# A helical minibinder against release factor glutamine methyltransferase

The target is release factor glutamine methyltransferase from Bacillota.

Target sequence: MAVTYNNLYLDIRQQLRCFGVEAATLEARELVCFGTNKSREELQRDGGLYASPELERQVRSLVDRRLAGEPVAYLIGEWEFYGLPLDISRDVLIPRPDTEVLAEEAIRYCKTLGECRVLDLCAGSGCVGLAVGAQVPQAKVVLGEISDAALKICRQNIRRNGLSGRVVPLRMDALDKPDKTLGEFQCIVSNPPYIPRGDIDGLDGSVRDYEPRLALDGGEDGLDFYRAVAEKWRDCLITGGRLYFEVGIGQADQVLRIMRSQGFGDIQIVKDTHEIPRVVFGTLCGEI

Starting binder sequence: RRRRRDDDDDFEDFLEDIFLFIFSFMGISRRQAERYARYLRRNNIPLSARFRFLRSFIRSARRSGSSSSRDRRFFRFLLRYLRRYYDELER

Backbone model:
Amino acid sequence: MAVTYNNLYLDIRQQLRCFGVEAATLEARELVCFGTNKSREELQRDGGLYASPELERQVRSLVDRRLAGEPVAYLIGEWEFYGLPLDISRDVLIPRPDTEVLAEEAIRYCKTLGECRVLDLCAGSGCVGLAVGAQVPQAKVVLGEISDAALKICRQNIRRNGLSGRVVPLRMDALDKPDKTLGEFQCIVSNPPYIPRGDIDGLDGSVRDYEPRLALDGGEDGLDFYRAVAEKWRDCLITGGRLYFEVGIGQADQVLRIMRSQGFGDIQIVKDTHEIPRVVFGTLCGEI
Amino acid sequence: RRRRRDDDDDFEDFLEDIFLFIFSFMGISRRQAERYARYLRRNNIPLSARFRFLRSFIRSARRSGSSSSRDRRFFRFLLRYLRRYYDELER
């Protein structure tokens, strides 16, 4: 029996709701659009038309994968962050809406500067550093990432967003000391892996089973990257420059103390719209 | 293993991105930098000649005052990085 595009969409939306998908309306639209090769506008316009059995089968195959736990961003191979379209694969963490708080705070600071250099450590898809590059024309951004596969995604996203010439992706291990020839930055921003290693197996299956462990594992207590970056990468930060971290639930005070111990002052905690601490940032003080 | 055609295109795109990045510090228009990069790629200019050009360009930028010593140090890092990246693709 043939199904209209609208009825296919509605059926899939209901399936996703029953599965517990919070954004079922959005995800159903994305899956139908992707599986039928239609834009949102085309799907809305053509809603009364019948989908071929082949197209219906393609869409339902995607839904079966989603219902088995695969995130929609990986199924469609793209996502959006801070208004930027991003190529996404299983090699990178899917950009979270909460991470936009980090990007916004870094952008706000960088807009107060003249020419500036920005380092995004643990860049993943490049989402934070790309948001800075897109919003701050005077910024030159380095995306630091250890995964070669993620770096390929970064290069694709730089080109996709027209940021060639102001953003460059480079292989870096945030747990190691920086290369001395890298120079100094006015702003370092990082959304590092921060989940305690023992807690990873308890994460939601869509995260645990599909997103890269390298992007999740923050060491035994979840703080390895905060300690390494604050201690070692301050050498790449000018005096008076700022270091911005995204933090996990319950970590803000610990990250503040780590930064204070490494010579950062004026340390502030920024909460998201749900009053949850998300960003800790501080200014590198001169000699103490 | 031999490098795939897609890997060759990825390298050329990355080389162009590095070109644009360095030139952006030096007041060369994006359009002109893109024209240079396309010319070199389209005419199969050897990679070694492209690196020599960039090193020479970085040296001349010091004389013109269009870049700081900090910037030029970083540009030399980028060229070394790009060479290592190329060598890893050749393995």
């Amino acid at each position: 029996m043939a199904v209209t595009y609208n009825n296919l969409y509605l059926d899939i939306r209901q399936q996703l709701r029953c599965f517990g998908v919070e954004a079922a309306t959005l995800e159903a639209r994305e899956l139908v659009c992707f599986g039928t090769n239609k834009s949102r506008e085309e799907l809305q316009r053509d809603g009364g038309l019948y989908a071929s059995p082949e197209l219906e089968r393609q869409v339902r195959s995607l839904v079966d994968r989603r219902l088995a736990g695969e995130p929609v961003a990986y199924l469609i191979g793209e996502w959006e962050f801070y208004g930027l379209p991003l190529d996404i694969s299983r090699d990178v963490l899917i950009p979270r809406p909460d991470t936009e708080v980090l990007a916004e705070e870094a952008i706000r600071y960088c807009k107060t500067l003249g020419e500036c250099r920005v380092l995004d450590l643990c860049a993943g898809s490049g989402c934070v550093g790309l948001a800075v590059g897109a919003q701050v024309p005077q910024a030159k951004v380095v995306l630091g990432e250890i995964s070669d596969a993620a770096l390929k995604i970064c290069r694709q996203n730089i080109r996709r967003n027209g940021l060639s010439g102001r953003v460059v992706p480079l292989r870096m291990d945030a747990l190691d000391k920086p290369d001395k020839t890298l120079g100094e930055f006015q702003c370092i921003v990082s959304n590092p892996p921060y989940i305690p290693r023992g807690d990873i197996d308890g994460l939601d299956g869509s995260v645990r089973d599909y997103e890269p462990r390298l992007a999740l594992d923050g060491g035994e207590d979840g703080l390895d990257f905060y300690r390494a970056v604050a201690e070692k990468w301050r050498d790449c930060l000018i005096t008076g420059g700022r270091l911005y971290f995204e933090v996990g639930i319950g970590q803000a005070d610990q990250v503040l103390r780590i930064m204070r111990s490494q010579g950062f002052g004026d340390i502030q905690i920024v909460k998201d719209t749900h009053e949850i601490p998300r960003v800790v940032f501080g200014t590198l003080c001169g000699e103490i | 293993r031999r490098r795939r055609r897609d890997d060759d295109d990825d390298f050329e795109d990355f080389l162009e991105d590095i070109f644009l990045f360095i030139f952006s510090f030096m007041g060369i228009s994006r359009r002109q930098a893109e024209r240079y990069a396309r010319y070199l790629r389209r005419n199969n200019i050897p990679l070694s000649a492209r690196f020599r050009f960039l090193r020479s360009f970085i040296r001349s930028a010091r004389r013109s005052g269009s870049s700081s010593s900090r910037d030029r140090r970083f540009f030399r890092f980028l060229l070394r990085y790009l060479r290592r990246y190329y060598d890893e693709l050749e393995r």

All structures and binding outcomes described here come from computational prediction, and none has been measured.

## Helix 1 and the loop around the target's Gly165

Each mutant is built on and compared with the template, the best design so far, which is initially the starting binder. The first is F21W/R30L/E34L. The binder's Phe21, in helix 1, lies against the target's Lys140 and the stretch from Gly165 to Val168. In helix 2, Arg30 hydrogen-bonds to the target backbone at Ser164, while Glu34 has no steady partner. Predicted binding is much weaker, and the model cannot place the binder reliably. The larger ring or the lost hydrogen bond could be responsible.

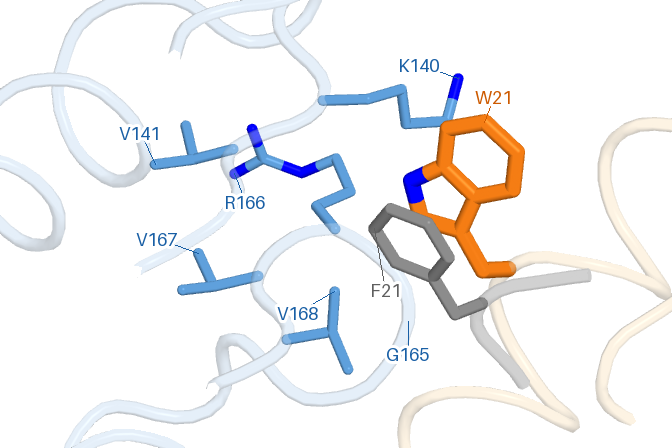
F21W is overlaid on the template's pose, with the old side chain gray, the new one orange, and target residues including Lys140 and Val168 blue. The close-ups each come from a single predicted structure, whose polar contacts are dashed; the text counts only contacts that most of the models share.

D13P/L20A/F25L alters three helix 1 residues, which touch the target's Arg159, Ser164 and Lys140 respectively, the first through a salt bridge. This mutant is a far poorer predicted binder, with no dependable pose. Proline removes a charge and may distort the helix, and the other swaps shrink nonpolar surfaces.

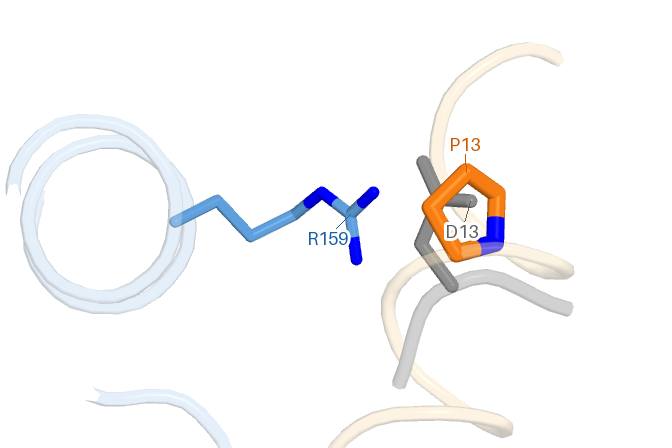
D13P is shown with the target's Arg159.

R3S/F21W/F57L enlarges the ring beside the target's Gly165 loop and changes two binder residues without steady target contacts, Arg3 in a loop and Phe57 in helix 3. The swaps are expected to reduce affinity sharply, and no clear binding mode emerges. Tryptophan is the natural suspect, although Phe57 could matter to the binder's own fold.

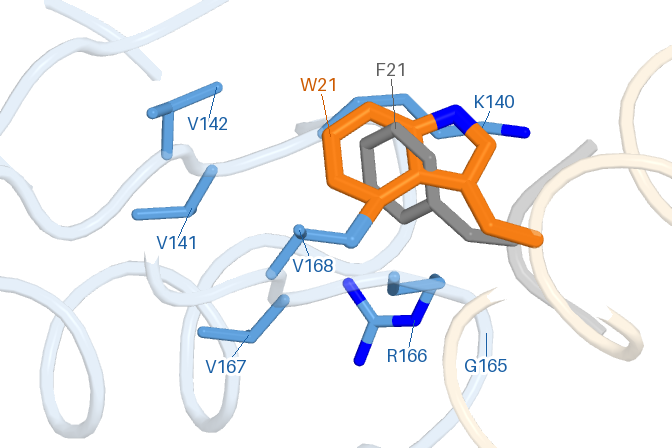
F21W appears among the target's Lys140 to Val142 and Gly165 to Val168.

## The contact faces of helices 1 and 4

D13Q/R73Y/E88Q neutralizes three binder charges. Asp13 pairs with the target's Arg159, and in helix 4, Arg73 rests on the target's Thr181 while Glu88 pairs with its Arg171. By the model, the mutant is much less likely to bind. Its placement is uncertain, but the loss of two salt bridges is a plausible cause, since glutamine cannot balance an arginine's charge.

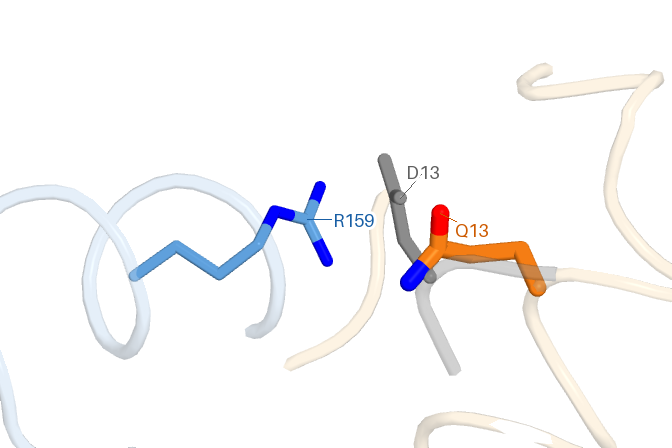
D13Q is overlaid on the template's pose with the target's Arg159.

F21L/F74M/Y81F changes three aromatic residues. Phe21 covers the target's Gly165 loop, Phe74 meets its Arg117 and Leu182, and Tyr81 lies on its Leu170 and Arg171, hydrogen-bonding to the latter's backbone. Predicted affinity falls steeply, leaving no trustworthy complex. Two flat packing surfaces and a hydroxyl disappear together, and any of them may matter.

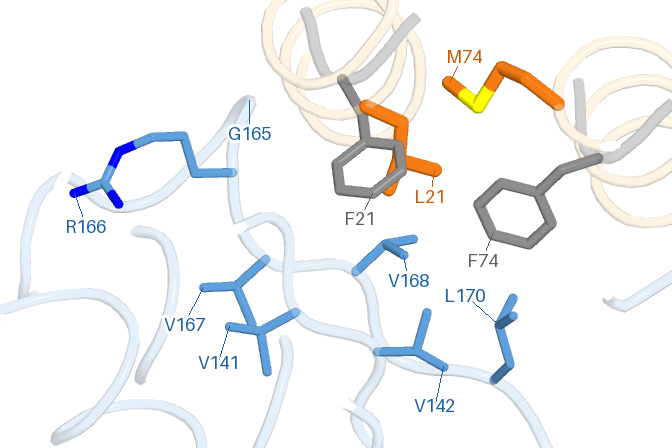
F21L and F74M are overlaid on the template's pose with target residues including Val142, Val168 and Leu170.

In F21Q/R80L/E88Y, an amide replaces the ring on the target's Gly165 loop. The binder's Arg80 only grazes the target's Thr181, whereas Glu88 forms the salt bridge to its Arg171. The result is a much poorer predicted binder with unresolved contacts. Glutamine probably covers the patch less well than phenylalanine, and tyrosine cannot preserve the ion pair.

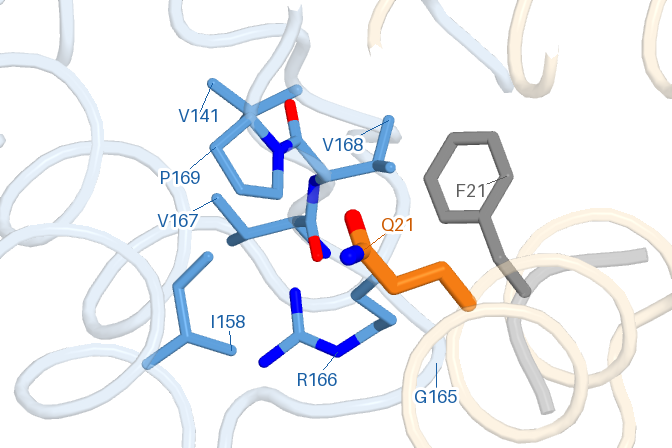
F21Q is overlaid on the template's pose with the target's Val141, Ile158 and Gly165 to Pro169.

F21L/F77L/Y81K removes the binder rings that contact the target's Gly165 loop, its Asp179 and Leu182, and its Leu170 and Arg171, respectively. Modelled binding is far weaker, and no convincing pose is found. Besides the likely loss of packing, lysine may bring an unfavorable positive charge near the target's Arg171.

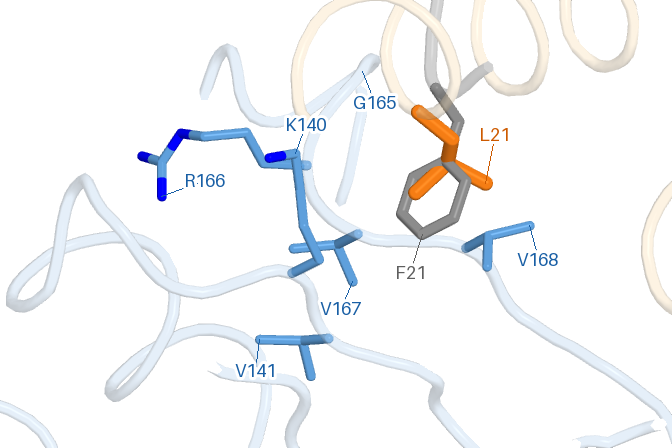
F21L is overlaid on the template's pose with target residues including Lys140 and Val168.

## Around the target's Arg155, Arg159 and Ser164

F14Y/F21I/R30Q changes Phe14, which sits against the target's Arg155 and Pro169, along with Phe21 on its Lys140 and Gly165 loop and Arg30 at its Ser164 backbone. The combination is expected to reduce affinity. Tyr14 keeps the packing and adds a hydrogen bond to the target's Pro169 backbone, and Gln30 preserves the bond to Ser164. Ile21 still covers the target from Gly165 to Val168 but no longer reaches Lys140, which may outweigh the added bond.

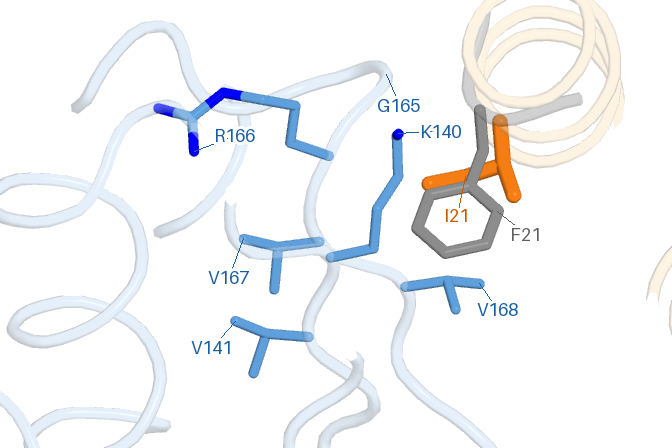
F21I is shown with the target's Lys140, Val141 and Gly165 to Val168.

D17T/F21D/Y85W replaces the ring on the target's Gly165 loop and two polar contacts. The binder's Asp17 pairs with the target's Arg159 and hydrogen-bonds to its Ser164, while Tyr85 leans on and hydrogen-bonds to its Arg155. Binding becomes far less likely in the model, which offers no reliable arrangement. A lost salt bridge and the cost of stripping water from Asp21 could both contribute.

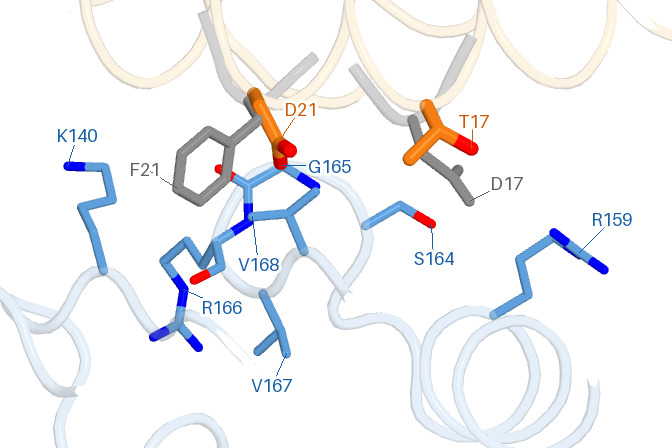
F21D and D17T are overlaid on the template's pose with target residues including Lys140, Arg159 and Ser164.

L20H/R30S/R80Y involves two binder residues at the target's Ser164, where Leu20 packs and Arg30 bonds to the backbone, plus Arg80, which brushes the target's Thr181. Predicted binding weakens greatly, and the pose is undefined. Serine may be too short to reach the backbone, and histidine may pack less well than leucine. Keeping the aromatic contacts is evidently not enough.

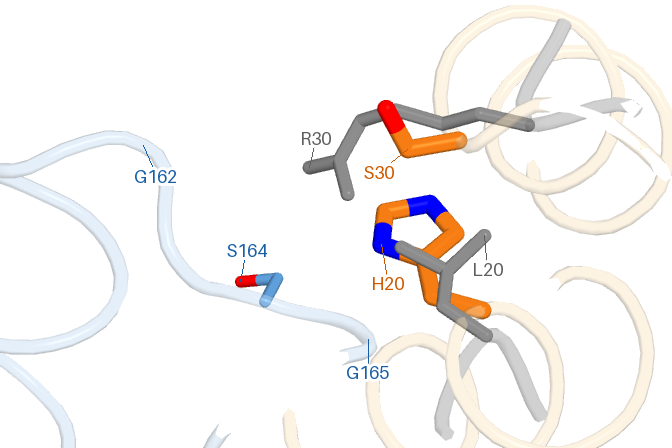
R30S and L20H are overlaid on the template's pose with the target's Gly162, Ser164 and Gly165.

## Helix 4 and the target from Leu170 to Glu184

L20W/Y81F/E88N enlarges Leu20, next to the target's Ser164, and changes both partners of the target's Arg171: Tyr81 at its backbone and Glu88 at its charged end. A large drop in affinity is predicted, with no credible pose. Removing both polar links to that arginine is a reasonable explanation, though crowding by Trp20 is also possible.

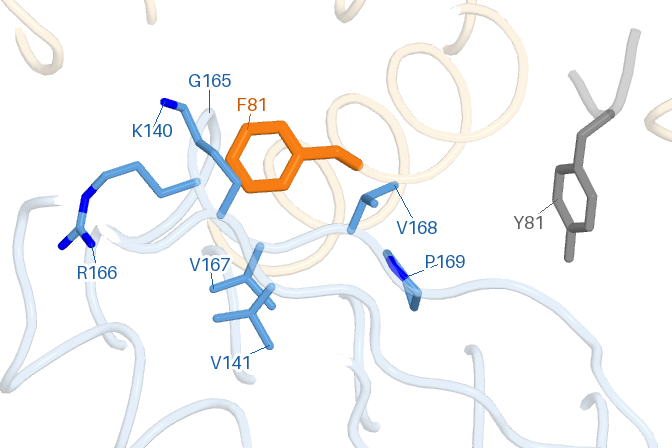
Y81F is overlaid on the template's pose in a view that includes the target's Lys140, Val141 and Gly165 to Pro169.

R70N/F77Y/Y85E lies wholly in helix 4. Arg70 forms a salt bridge with the target's Glu184, Phe77 rests on its Asp179 and Leu182, and Tyr85 engages its Arg155. The mutant is a better predicted binder and becomes the template. Asn70 hydrogen-bonds to the target's Arg117 and Glu184 backbone, and Tyr77 extends its packing to the target's Thr181. Glu85 has no steady partner here, while the binder's Asp13 gains a backbone hydrogen bond to the target's Arg159. Broader packing and a less positive helix may suit this arginine-rich surface, but no single swap can be credited.

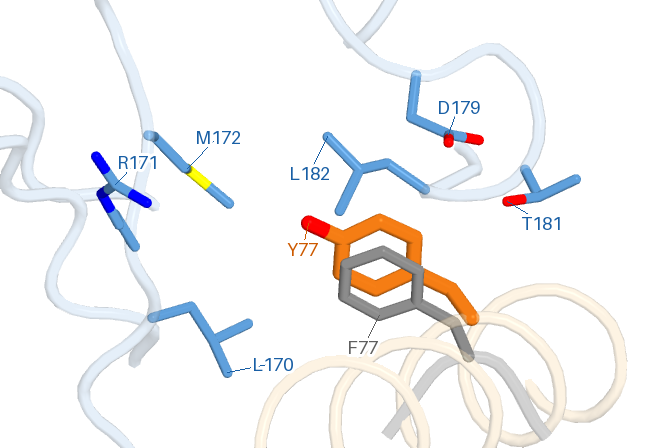
F77Y is shown with target residues including Asp179, Thr181 and Leu182.

On this template, R2L/F14I/Y81F changes Arg2, a loop residue with no steady contact, Phe14 against the target's Arg155, and Tyr81 against its Leu170 and Arg171. Predicted binding is much weaker. Ile14 still touches Arg155, but Phe81 retains only Leu170, losing both the packing and the backbone bond at Arg171. The binder's Asp13 and Leu20 also lose contacts, although Asp17 and Phe74 gain some. The pattern suggests that the tyrosine hydroxyl helps seat helix 4, though the swap at position 14 may share the blame.

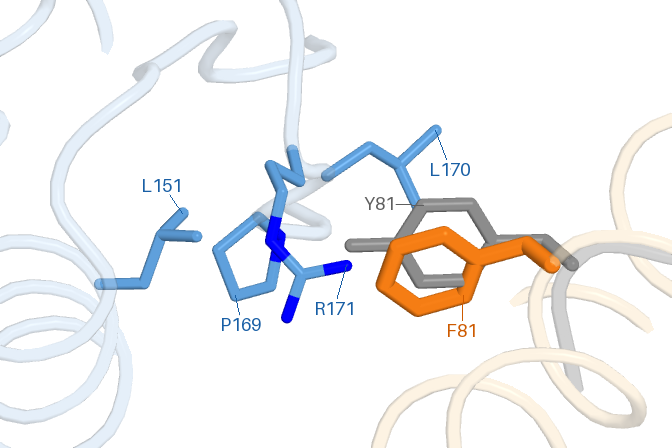
Y81F appears with the target's Leu151, Pro169, Leu170 and Arg171.

D7L/E34L/R73S puts leucine at two binder positions without steady target contacts, in a loop and in helix 2, and shortens Arg73, which now lies on the target's Thr181 and Gly183. These swaps are expected to enhance affinity, and all three join the template. Ser73 hydrogen-bonds to the target's Thr181 backbone, as does the backbone of the binder's Phe74, which gives up its contact with the target's Leu170. Phe21 also reaches the target's Val141. A small side chain may let the two main chains approach closely, while the contacts do not explain any contribution from the leucines.

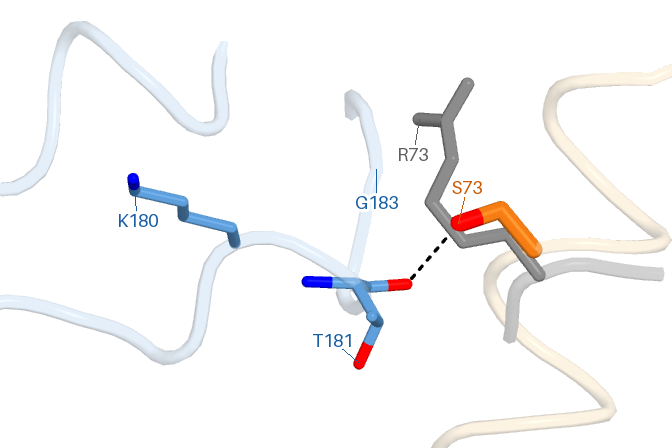
R73S is shown with the target's Lys180, Thr181 and Gly183.

## The patches at the target's Lys140 and Asp179

F21W/R30L/R80K starts from the updated template. Here Phe21 spans the target's Lys140, Val141, Gly165, Arg166 and Val168, and Arg30 bonds to its Ser164 backbone. Arg80 now pairs with the target's Asp179, and both touches and hydrogen-bonds to its Thr181. By the model, this mutant is less likely to bind. On the target, Trp21 picks up Arg117 and Val167 but leaves Gly165, Leu30 merely skims the loop, and Lys80 keeps the polar bonds without the packing. Among other gains and losses, the binder's Ile18 parts from the target's Val168, suggesting that the larger ring displaces helix 1.

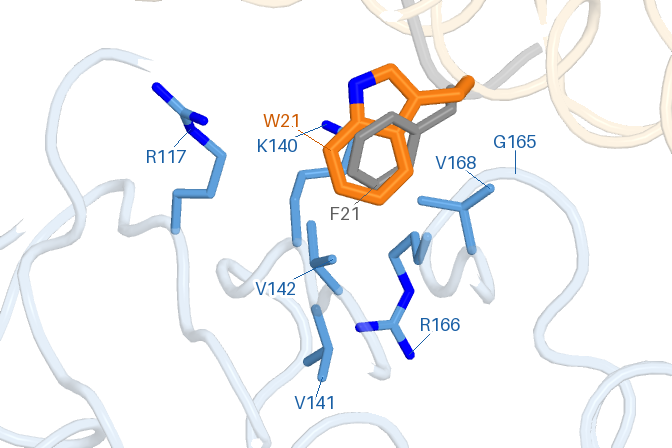
F21W is shown with target residues including Arg117, Lys140, Gly165 and Val168.

D10I/F21W/R80K repeats the swaps at the target's Lys140 and Asp179 patches, keeps Arg30, and replaces Asp10, a helix 1 residue with no steady partner. It is a poorer predicted binder than the template. Ile10 hardly reaches the target's Arg155, and Lys80 retains only the salt bridge. Trp21 again misses the target's Gly165, and Ile18 again loses its Val168. The binder's Phe74 and Tyr77 gain the target's Leu170, but the main-chain bond to its Thr181 disappears. These recurring losses suggest that tryptophan, lysine or both fit less well even with Arg30 present.

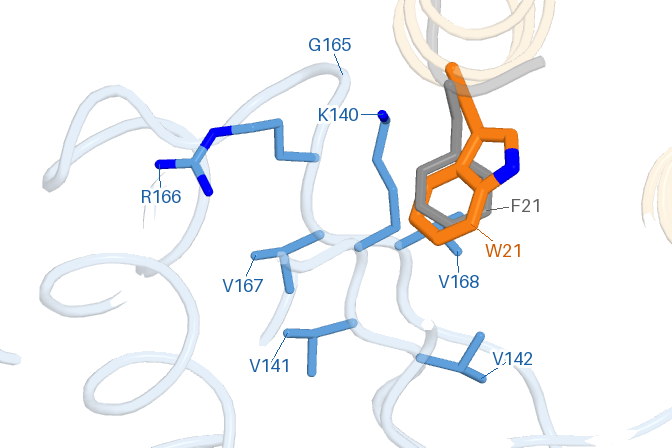
F21W appears with the target's Lys140 to Val142 and Gly165 to Val168.

D10I/F21W/Y81F changes the unpartnered Asp10, Phe21 on the target's Lys140 patch, and Tyr81 at its Leu170 and Arg171. Expected affinity is greatly reduced, and the binder has no well-defined position. The preceding mutant, with R80K in place of Y81F, suffers less, which again points to the tyrosine's hydrogen bond to the target backbone.

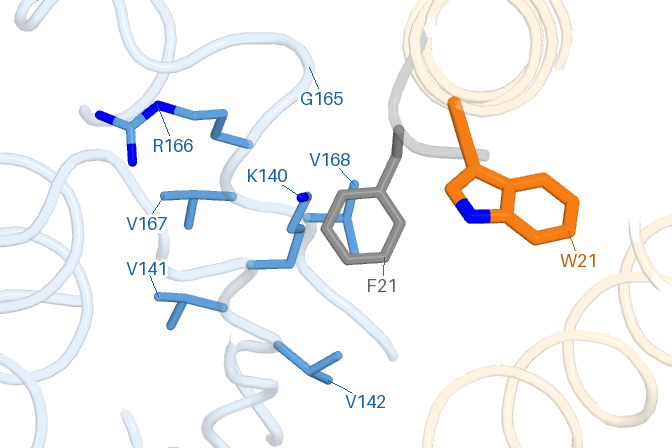
F21W is overlaid on the template's pose with target residues including Lys140, Val142 and Val168.

## The interface as a whole

The best design combines R70N/F77Y/Y85E with D7L/E34L/R73S. Its predicted binding is far stronger than that of the starting binder, and its interface is modelled with confidence.

Final binder sequence: RRRRRDLDDDFEDFLEDIFLFIFSFMGISRRQALRYARYLRRNNIPLSARFRFLRSFIRSARRSGSSSSNDRSFFRYLLRYLRREYDELER

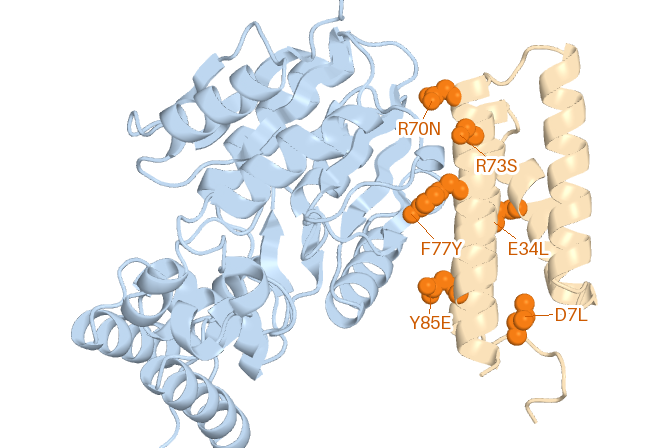
The final complex has the target in pale blue and the binder in pale orange, with side chains that differ from the start as orange spheres.

The predictions favor two helices that lay aromatic and aliphatic side chains across the target's strands and adjoining loops. Because the swaps come in groups, preferences at single positions remain inferences. In helix 1, Phe21 appears to have the right size to span the target's Lys140 and Gly165 loop, supported by Phe14, Ile18, Leu20 and Phe25. In helix 4, Phe74 and Tyr77 meet the target's Leu182, while Leu78 and Tyr81 cover its Leu170.

Around this core, the model favors hydrogen bonds to the target's backbone: from the binder's Arg30 to Ser164, Asn70 to Glu184, Ser73 to Thr181, and Tyr81 to Arg171. Short polar residues seem to suit positions 70 and 73. Complementary charges complete the final interface, with the binder's Asp17, Arg80 and Glu85 paired to the target's Arg159, Asp179 and Arg171, and the binder's Asp13 also engaging Arg159.

The predictions disfavor combinations that make position 21 larger, aliphatic or polar, remove the hydroxyl of Tyr81, replace Leu20 or Arg30, or exchange the helix 1 acids facing the target's Arg159 for proline or neutral polar residues.